# Mutating a nanobody against a Microviridae nonstructural protein

The target is a nonstructural protein from Microviridae sp. (possibly one domain of it): MKNVYVIRDEVSGECGDFFCLPSDAVLSRSLASTVAMVDDVEILARMRDSVVYQIAVTGESDSGLPYIEMLPAPRLAFRVSNSFSLSKEAKSDA

The starting nanobody, numbered sequentially along its chain: EVQLVESGGGVVQPGGSLRLSCVASRIGYILPFVAWYRQTPGNQRDWLATILGNIFLLYADSVKGRFTVSRDNAKNTVYLQMNSLRPEDTALYYCRDLRNKYWGQGTLVTVSS

Predicted complex (target, then binder):
């Protein structure tokens, strides 16, 4: 079972593609690495304004066929700004 | 060493469209984290749009609604679709690999009546 996410720039309303990961923690760690890599302040500002939503879960039927089950409403998983705290620790070591 | 190669630039009338492409010079080099920039003579490069592994699609205010960044994973190519072009969009356009900090040589876009 995996979660289906989308990241939305809350200022512009623009969304990226939907994607699947096992948990919020796995995604948060991946985002922290991404934030640490980016060196453009305008890109970082747009990332900081973004929110991670979960919209669905994936599963398998008893016969092993995959399916997607939508949540009743999108769940606010976390703000991308949280991943900057982890990236801030990495940058301070430089 | 890897070089990025932009293509698709040219001369277009106001209101027109162009699609720019960005590829790496080395076969098999993956471009998951790419940003597009433009530069006019005497000025710094301006950030326009970014695609980060299809997770983020980010745009500068000056191009939002007119430009779209996308990626074709099968061709390992990043595109910048530019619509509703204006004379002020005339510039040298660069793609940048945000992970390894490589720049392309640029492709010229001229918007004139």
């Amino acid at each position: 079972m995996k979660n289906v996410y989308v990241i939305r720039d809350e200022v512009s309303g623009e969304c990226g593609d939907f994607f699947c990961l096992p948990s919020d923690a796995v995604l948060s760690r991946s985002l922290a690495s991404t934030v640490a890599m980016v060196d453009d302040v305008e890109i970082l500002a747009r990332m900081r304004d973004s929110v991670v939503y979960q919209i669905a879960v994936t599963g398998e039927s008893d016969s092993g066929l995959p399916y997607i089950e939508m949540l009743p409403a999108p769940r606010l998983a976390f703000r991308v700004s949280n991943s900057f705290s982890l990236s801030k620790e990495a940058k301070s070591d430089a | 060493e890897v070089q990025l190669v932009e293509s698709g630039g040219g001369v277009v009338q106001p209101g027109g469209s162009l699609r720019l492409s960005c590829v790496a010079s080395r076969i098999g080099y993956i471009l998951p984290f790419v940003a597009w920039y433009r530069q006019t003579p005497g000025n710094q490069r301006d950030w326009l749009a970014t695609i980060l592994g299809n997770i983020f699609l980010l745009y500068a205010d000056s191009v939002k609604g007119r430009f779209t960044v996308s990626r074709d994973n099968a061709k390992n190519t990043v595109y910048l679709q530019m619509n509703s072009l204006r004379p002020e969009d005339t510039a040298l356009y660069y793609c940048r690999d945000l992970r390894n900090k490589y720049w392309g040589q640029g492709t010229l876009v001229t918007v004139s009546s």

All structures and binding changes described here come from a computational model, not from experiment.

## Variant 1

The pair p.Phe33Leu + p.Arg99Glu is predicted to be tolerated, leaving binding about the same. In the parent, both residues, in CDR1 and CDR3 respectively, rest against the target's helical Met37. The variant docks differently: Leu33 only grazes target Ser30 and Thr34, while Glu99 forms a salt bridge with target Lys2 and lies against Leu21 and Pro22. The new contacts may simply offset the lost ones. The starting design remains the parent.

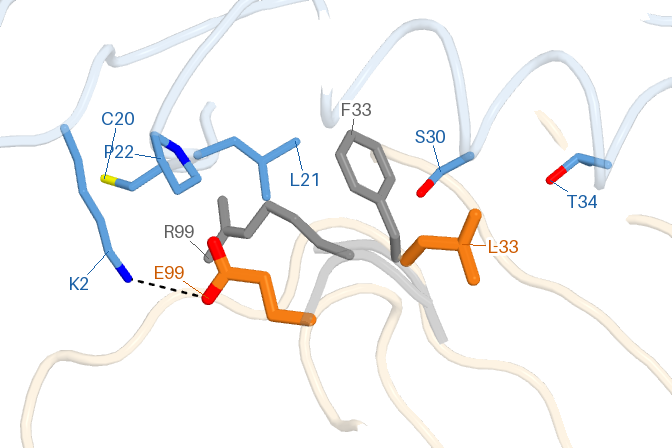
Mutations p.Arg99Glu + p.Phe33Leu near target Lys2, Leu21, Pro22, Ser30 and Thr34, with the old binder laid onto the new pose (old side chains gray, new ones orange, target residues blue). Only one of the repeated predictions is pictured each time, with dashes for its possible hydrogen bonds; the discussion ignores those that don't recur across predictions.

## Variant 2

Three CDR2 mutations, p.Phe56Leu + p.Leu58Val + p.Tyr59Lys, are predicted to impair binding. The binder's Phe56 reaches a hydrophobic patch of target Ile7, Leu31, Met47 and Val80. The smaller leucine keeps only Ile7 and Met47, and neighbouring Ile55 loses Ile7 too. Val58 still meets target Arg46, and Lys59 keeps the backbone hydrogen bond to it while adding a salt bridge to target Glu14. That charge pair is evidently not enough to rescue the combination, so the parent stays.

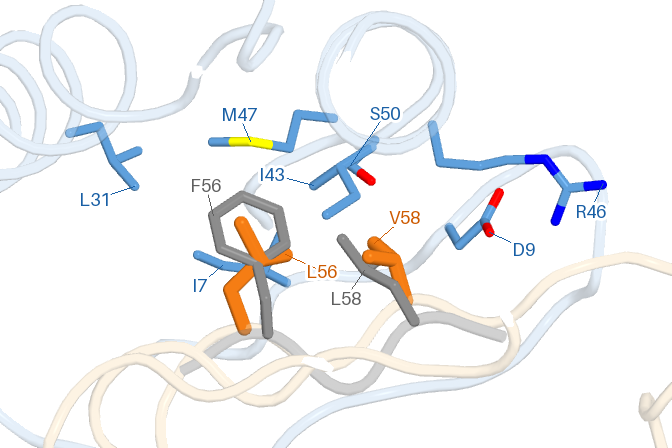
Mutations p.Phe56Leu + p.Leu58Val beside target Ile7, Leu31, Arg46 and Met47.

## Variant 3

With p.Asn54Glu + p.Arg96Gly + p.Leu98Ile, binding is predicted to be severely impaired. The model cannot place this variant reliably, so only the parent's contacts offer clues. In CDR2, Asn54 pairs backbone to backbone with target Asp17, where a glutamate would put acid beside acid. In CDR3, Arg96 forms a salt bridge with target Asp39 that glycine cannot make, and Leu98 leans on target Ile43. Any of these changes could be responsible, and none is kept.

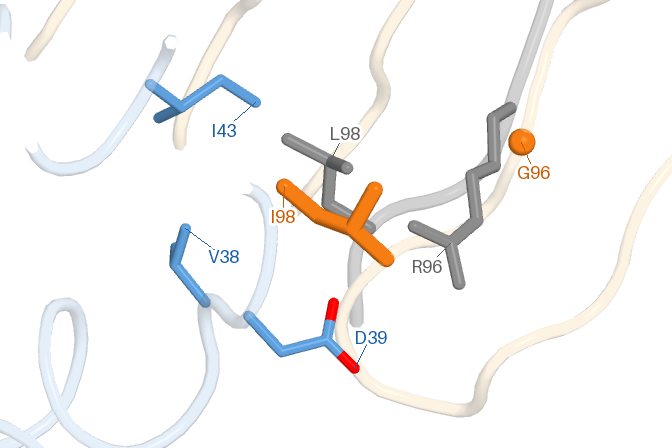
Mutations p.Leu98Ile + p.Arg96Gly with target Val38, Asp39 and Ile43.

## Variant 4

The combination p.Phe56Leu + p.Leu98Gly + p.Asn100Arg is predicted to be highly damaging, and no dependable complex emerges. It shrinks the binder's side chain at the target's Ile7 patch and removes the one covering target Ile43. Asn100 has no stable target contact to lose. Giving up hydrophobic surface in both CDR2 and CDR3 is a plausible cause, and the parent is unchanged.

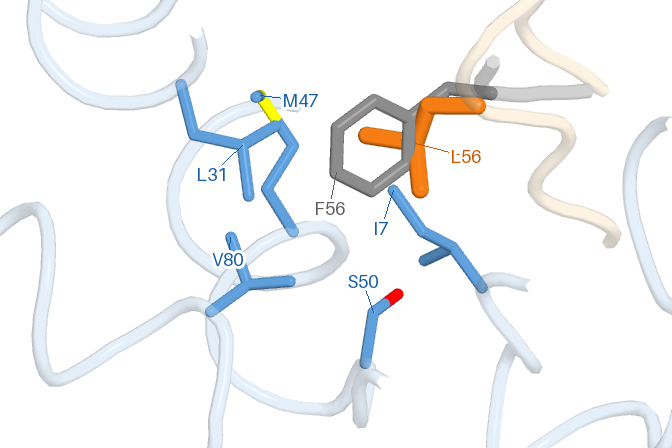
Mutation p.Phe56Leu among target Ile7, Leu31, Met47 and Val80.

## Variant 5

In CDR2, p.Ile55Pro + p.Leu57Phe + p.Leu58Gln is predicted to impair binding sharply, leaving the docking uncertain. The parent's Ile55 touches target Ile7 and Phe19, its Leu57 lies over Gly16, and its Leu58 lies against Arg46. Proline restricts the backbone right beside Asn54's hydrogen bond to the target, phenylalanine adds bulk, and glutamine makes a nonpolar contact polar. Their effects cannot be separated, and all are dropped.

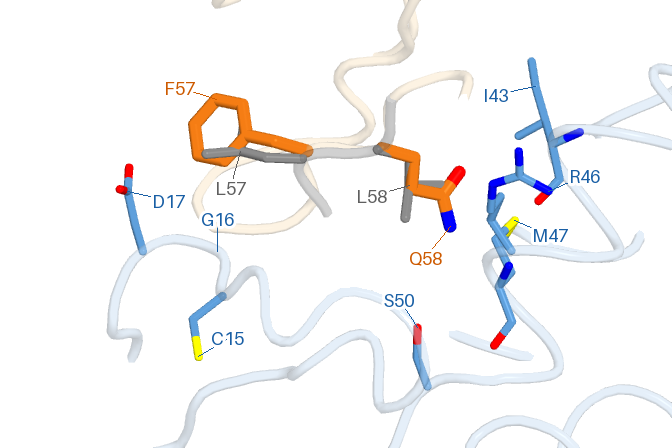
Mutations p.Leu58Gln + p.Leu57Phe, laid onto the parent's pose, near target Gly16, Asp17 and Arg46.

## Variant 6

The set p.Ile30Glu + p.Phe33Ile + p.Lys101Gly is predicted to be very damaging, with no trustworthy binding mode. Ile30 in CDR1 makes no lasting target contact, whereas Phe33 touches target Met37. The most obvious loss is CDR3's Lys101, which hydrogen-bonds to the Met37 backbone and forms a salt bridge with target Asp39. Glycine has no side chain for either job, though it is not tested alone. The parent stands.

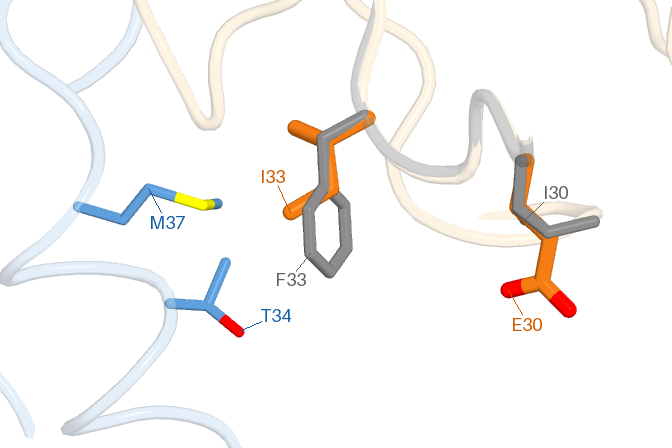
Mutations p.Phe33Ile + p.Ile30Glu, laid onto the parent's pose, with target Thr34 and Met37.

## Variant 7

For p.Phe33Arg + p.Leu57Ile + p.Arg99Lys, the model predicts heavily impaired binding. The binder's Arg33 and Lys99 both still touch target Met37, as the old residues did. Ile57 only brushes target Gly16 and Asp17, where leucine sat firmly on Gly16, perhaps because isoleucine branches closer to the backbone. So small a change in contacts hardly explains so large a drop. The variant is discarded.

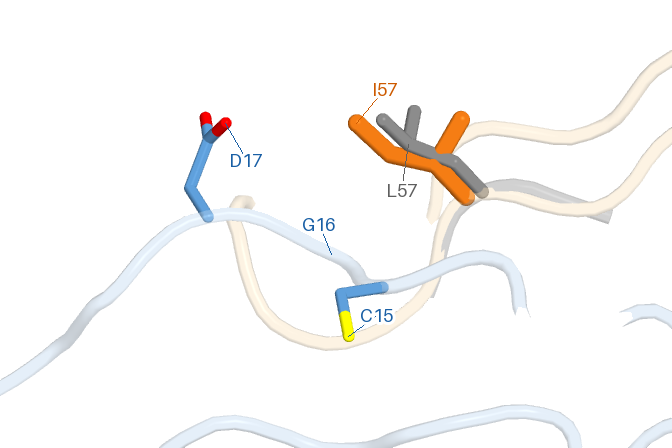
Mutation p.Leu57Ile next to target Cys15, Gly16 and Asp17.

## Variant 8

The combination p.Phe33Arg + p.Phe56Ile + p.Arg99Glu is predicted to improve binding. The binder's Arg33 and Glu99 both lie against target Met37, which their nonpolar stems can do despite the charged tips. Ile56 retains only target Ile7 from the phenylalanine's patch, and Ile55 loses Ile7, so the contacts do not account for the gain.

Arg33 also appears in variant 7, with lysine at 99. Opposite charges at these positions may suit each other better than like ones, but the variants differ elsewhere too. All three mutations pass into the new parent.

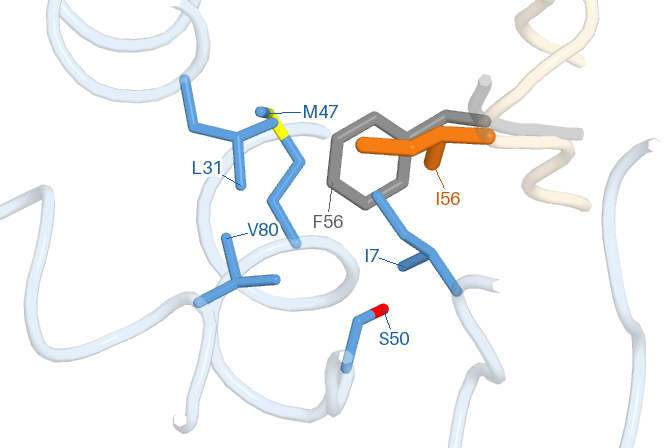
Mutation p.Phe56Ile with target Ile7, Leu31, Met47 and Val80.

## Variant 9

Adding p.Gly53Glu + p.Tyr59Ile in CDR2 is predicted to be advantageous. Neither glycine nor glutamate at 53 holds a steady target contact. Tyr59 in this parent lies against target Glu14; Ile59 keeps that contact and restores the backbone hydrogen bond to target Arg46 seen in the starting design. The compact, branched side chain may position the backbone better, although Glu53 could contribute indirectly. This variant becomes the parent.

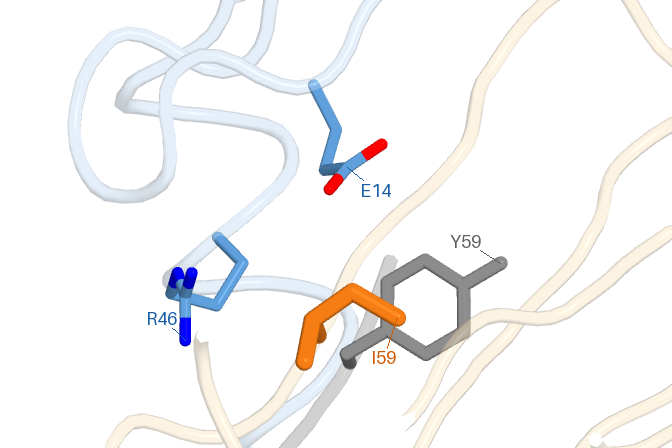
Mutation p.Tyr59Ile with target Glu14 and Arg46.

## Variant 10

The pair p.Arg33Phe + p.Ile56Ser is predicted to be severely damaging, and the model finds no convincing complex. Phenylalanine returns to the position facing target Met37, now with Glu99 instead of its original arginine in CDR3. Serine is small and polar, probably a poor substitute for isoleucine against target Ile7. Either could matter, and neither is carried forward.

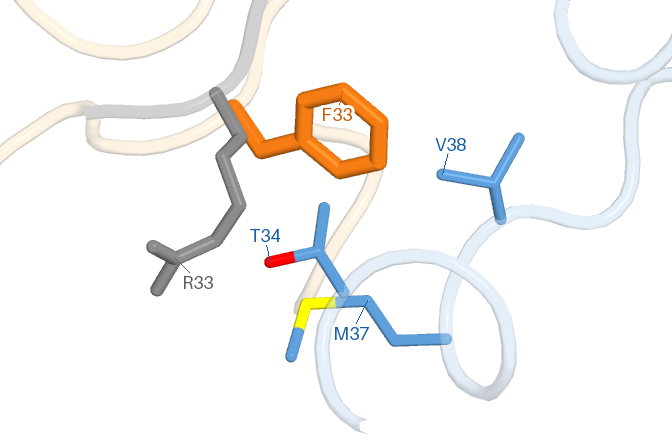
Mutation p.Arg33Phe, laid onto the parent's pose, near target Thr34, Met37 and Val38.

## Variant 11

With p.Ile55Met + p.Leu57Tyr + p.Arg96Asn, binding is predicted to be impaired. Met55 preserves the contact with target Phe19. Tyr57 stays on target Gly16 and trades Cys15 for a hydrogen bond to Asp17, against which the binder's Asn54 also settles. The short, neutral Asn96, however, loses the salt bridge to target Asp39 and finds no replacement. That loss may outweigh the CDR2 gains, and the parent is retained.

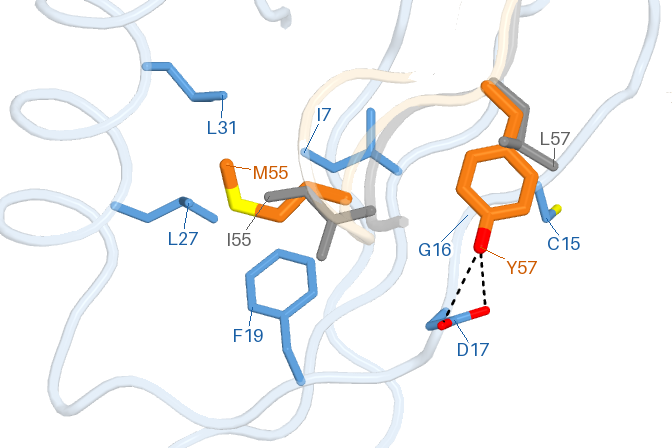
Mutations p.Leu57Tyr + p.Ile55Met beside target Cys15, Gly16, Asp17 and Phe19.

## Variant 12

Introducing p.Ile59Asp + p.Leu98Phe is predicted to impair binding greatly. Asp59 keeps the backbone hydrogen bond to target Arg46 but brings a negative charge close to target Glu14. Phe98 extends from target Ile43 to Val38 and Asp40, and Ile55 picks up Leu27. Meanwhile Asn54 loses its backbone bond to target Asp17, Leu57 loses Cys15, and Leu58 loses Asp9. Repulsion, the bulkier ring or both may be dislodging CDR2. The parent stays.

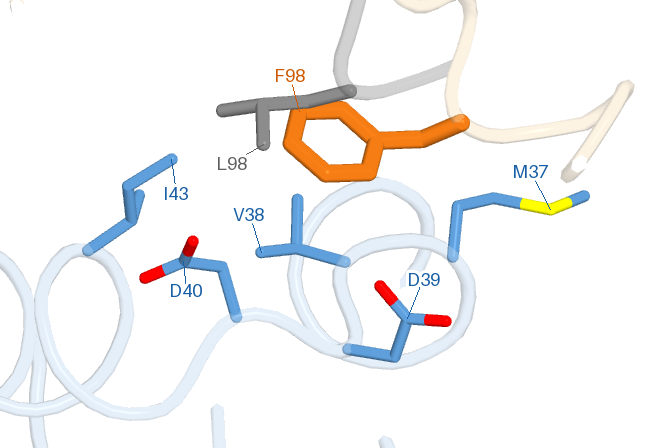
Mutation p.Leu98Phe with target Val38, Asp40 and Ile43.

## Variant 13

The mutations p.Ile55Gln + p.Arg96His are predicted to be strongly damaging, leaving no reliable docking to inspect. Glutamine puts a polar amide where the binder's isoleucine meets the ring of target Phe19. Histidine is shorter than arginine and mostly uncharged at neutral pH, so it is unlikely to sustain the salt bridge with target Asp39. Both are dropped.

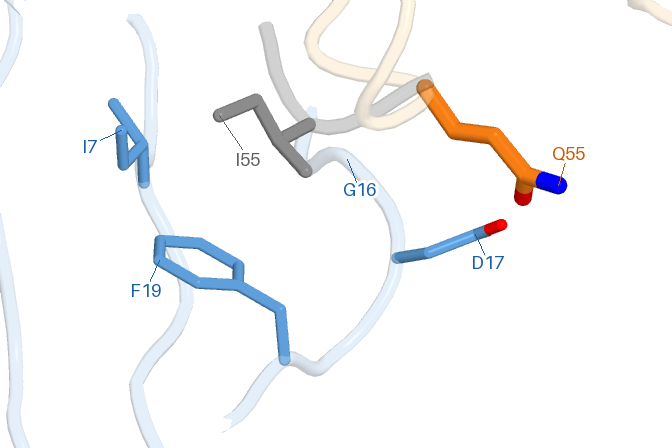
Mutation p.Ile55Gln, laid onto the parent's pose, near target Ile7, Asp17 and Phe19.

## Variant 14

For p.Arg33Asn + p.Ile56Leu + p.Leu58Asp, the prediction is badly impaired binding, with the nanobody's placement unresolved. Asparagine offers less reach toward target Met37, and leucine changes the shape presented to target Ile7. The parent's Leu58 sits against target Asp9 and Arg46. An aspartate there could in principle pair with the arginine, but it would also sacrifice nonpolar surface and approach another acid. The parent is unchanged.

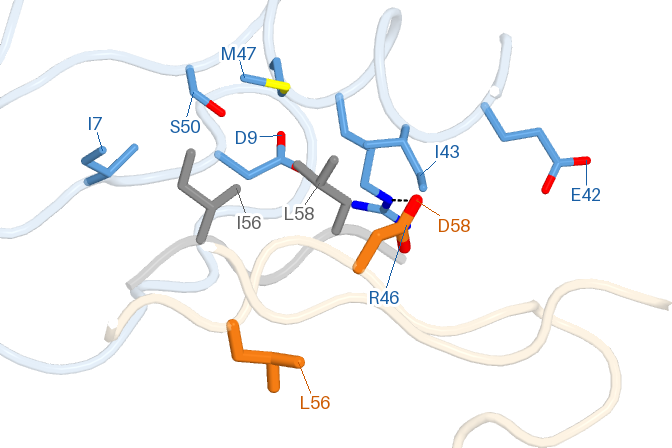
Mutations p.Leu58Asp + p.Ile56Leu among target Ile7, Asp9, Arg46 and Met47.

## Variant 15

The set p.Arg33Leu + p.Ile55Val + p.Ile59Tyr is predicted to be damaging. Each new residue keeps its predecessor's partners: Leu33 touches target Met37, Val55 touches Phe19, and Tyr59 touches Glu14 while bonding to Arg46 through its backbone. The only contact lost is between the binder's Leu52 and target Thr34. A looser fit is possible, but the contacts say little about the cause. None of the mutations is kept.

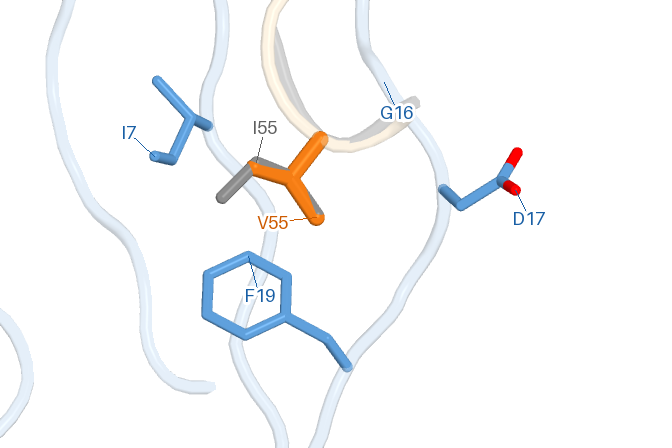
Mutation p.Ile55Val with target Ile7, Gly16, Asp17 and Phe19.

## Variant 16

In CDR1, p.Ile30Glu + p.Arg33Phe is predicted to impair binding drastically, and no credible complex forms in the model. Ile30 has no consistent target contact, so glutamate might act through loop shape or charge. As in variant 10, replacing the arginine facing target Met37 with phenylalanine accompanies a large drop. That suggests Arg33 matters in this background, though Glu30 also appears in the poorly performing variant 6. The parent stands.

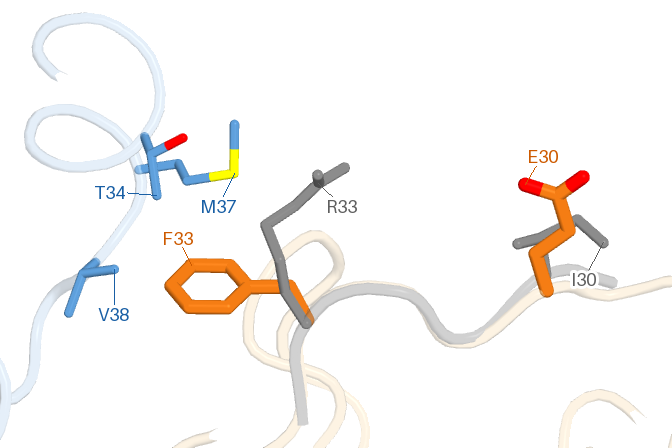
Mutations p.Arg33Phe + p.Ile30Glu, laid onto the parent's pose, with target Thr34, Met37 and Val38.

## Variant 17

Combining p.Arg33Tyr + p.Ile55Asn + p.Leu98Phe is predicted to be highly damaging, with no well-defined binding mode. Rigid rings replace the binder's more flexible side chains at target Met37 and Ile43, and a polar residue replaces the isoleucine at target Phe19. Each resembles a change in an earlier unfavorable variant, but none is isolated here. The parent is retained.

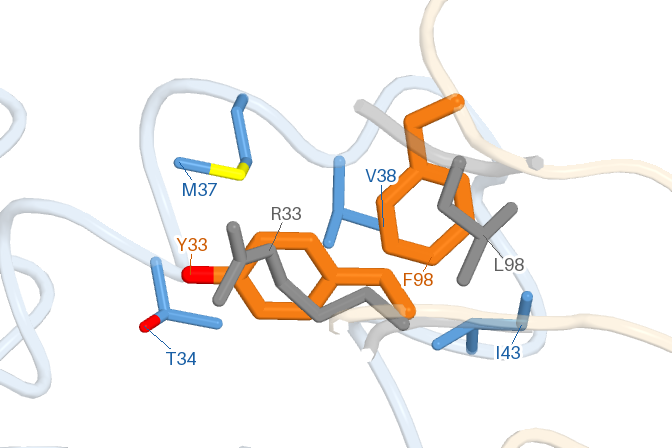
Mutations p.Leu98Phe + p.Arg33Tyr, laid onto the parent's pose, near target Thr34, Met37 and Ile43.

## Variant 18

The CDR2 pair p.Thr50Leu + p.Ile59Glu is predicted to impair binding severely. Although larger than threonine, Leu50 hardly reaches target Ile43. Glu59 keeps the backbone bond to target Arg46 but leaves Glu14, as like charges might.

The whole nanobody shifts. Its Arg33 gains a hydrogen bond to target Thr34 and its Glu53 meets Ser30, but Leu52 loses Met47, Asn54 loses its backbone bond to Asp17, and Ile56 loses Ile7. The new contacts appear to be a poor exchange for that CDR2 grip, and the variant is dropped.

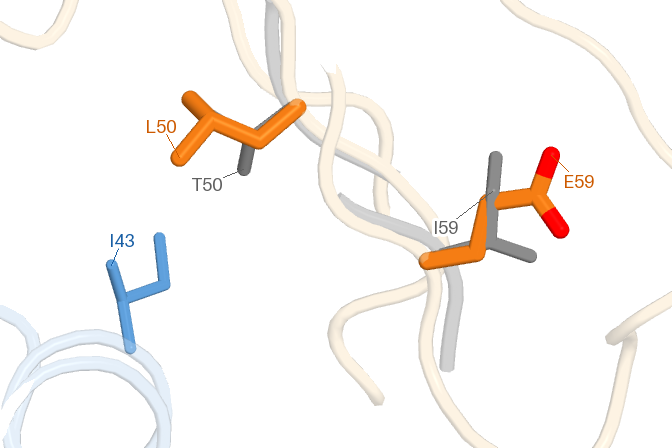
Mutations p.Ile59Glu + p.Thr50Leu with target Ile43, the old binder laid onto the new pose.

## Variant 19

The two mutations p.Ile56Leu + p.Ile59Tyr are predicted to be damaging. Leu56 adds target Met47 to its Ile7 contact, and the binder's Asn54 gains side-chain contact with target Asp17. Tyr59 still touches target Glu14 but lacks the backbone bond to Arg46, and Leu57 loses Cys15. Tyr59 keeps that bond in variant 15, which also falls short, so the bond is unlikely to be the whole explanation. The parent stays.

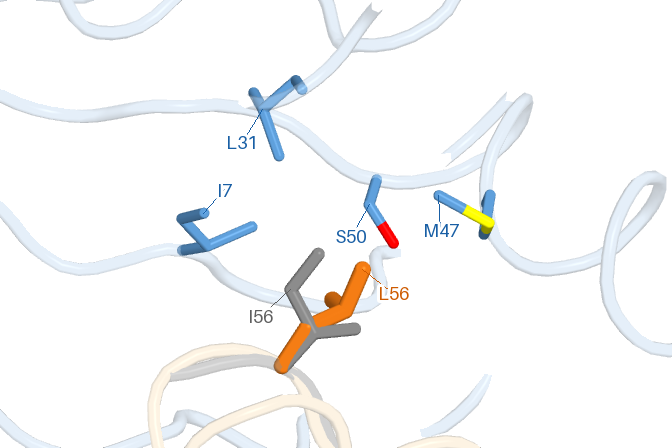
Mutation p.Ile56Leu with target Ile7, Leu31 and Met47.

## The best design

Variant 9 is the best overall, carrying p.Phe33Arg + p.Gly53Glu + p.Phe56Ile + p.Tyr59Ile + p.Arg99Glu. It is predicted to bind far better than the starting nanobody, with moderate confidence in the modelled interface.

Its sequence is: EVQLVESGGGVVQPGGSLRLSCVASRIGYILPRVAWYRQTPGNQRDWLATILENIILLIADSVKGRFTVSRDNAKNTVYLQMNSLRPEDTALYYCRDLENKYWGQGTLVTVSS

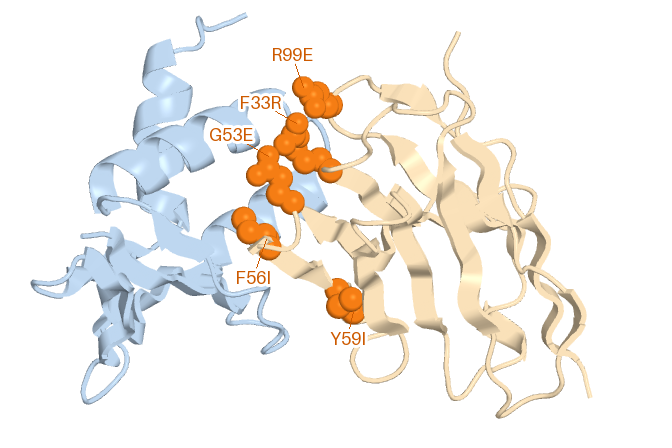
The whole final complex, with the target pale blue, the binder pale orange and side chains that differ from the start as orange spheres.

## What this target wants from a binder

Every variant changes several residues, so these preferences are inferred from combinations.

The predictions favor a largely aliphatic CDR2 spread across the target's strands, loop and helices. Ile55 meets target Phe19, Ile56 meets Ile7, Leu57 covers Cys15 and Gly16, Leu58 lies against Asp9 and Arg46, and Ile59 touches Glu14. Backbone hydrogen bonds from Asn54 to target Asp17 and from Ile59 to target Arg46 secure this stretch.

Around target Ile43, the favored design keeps Thr50, Leu98 and framework Trp47, with Leu52 against target Thr34 and Met47. Long side chains, Arg33 and Glu99, flank target Met37. It also keeps complementary charges: Arg96 and Lys101 for target Asp39, and Asp61 for target Arg46. Framework Tyr37 hydrogen-bonds to target Asp40, and Lys64 to the backbone of target Val11.

The predictions disfavor combinations that put polar residues at binder positions 55, 56 or 58, an acid at 59 near target Glu14, or a ring at 98. The same holds for removing the positive charge at 96 or 101, or replacing Arg33 once Glu99 and Ile56 are in place. Added contacts alone are a poor guide, since several variants gain some while loosening CDR2 and are predicted to bind worse.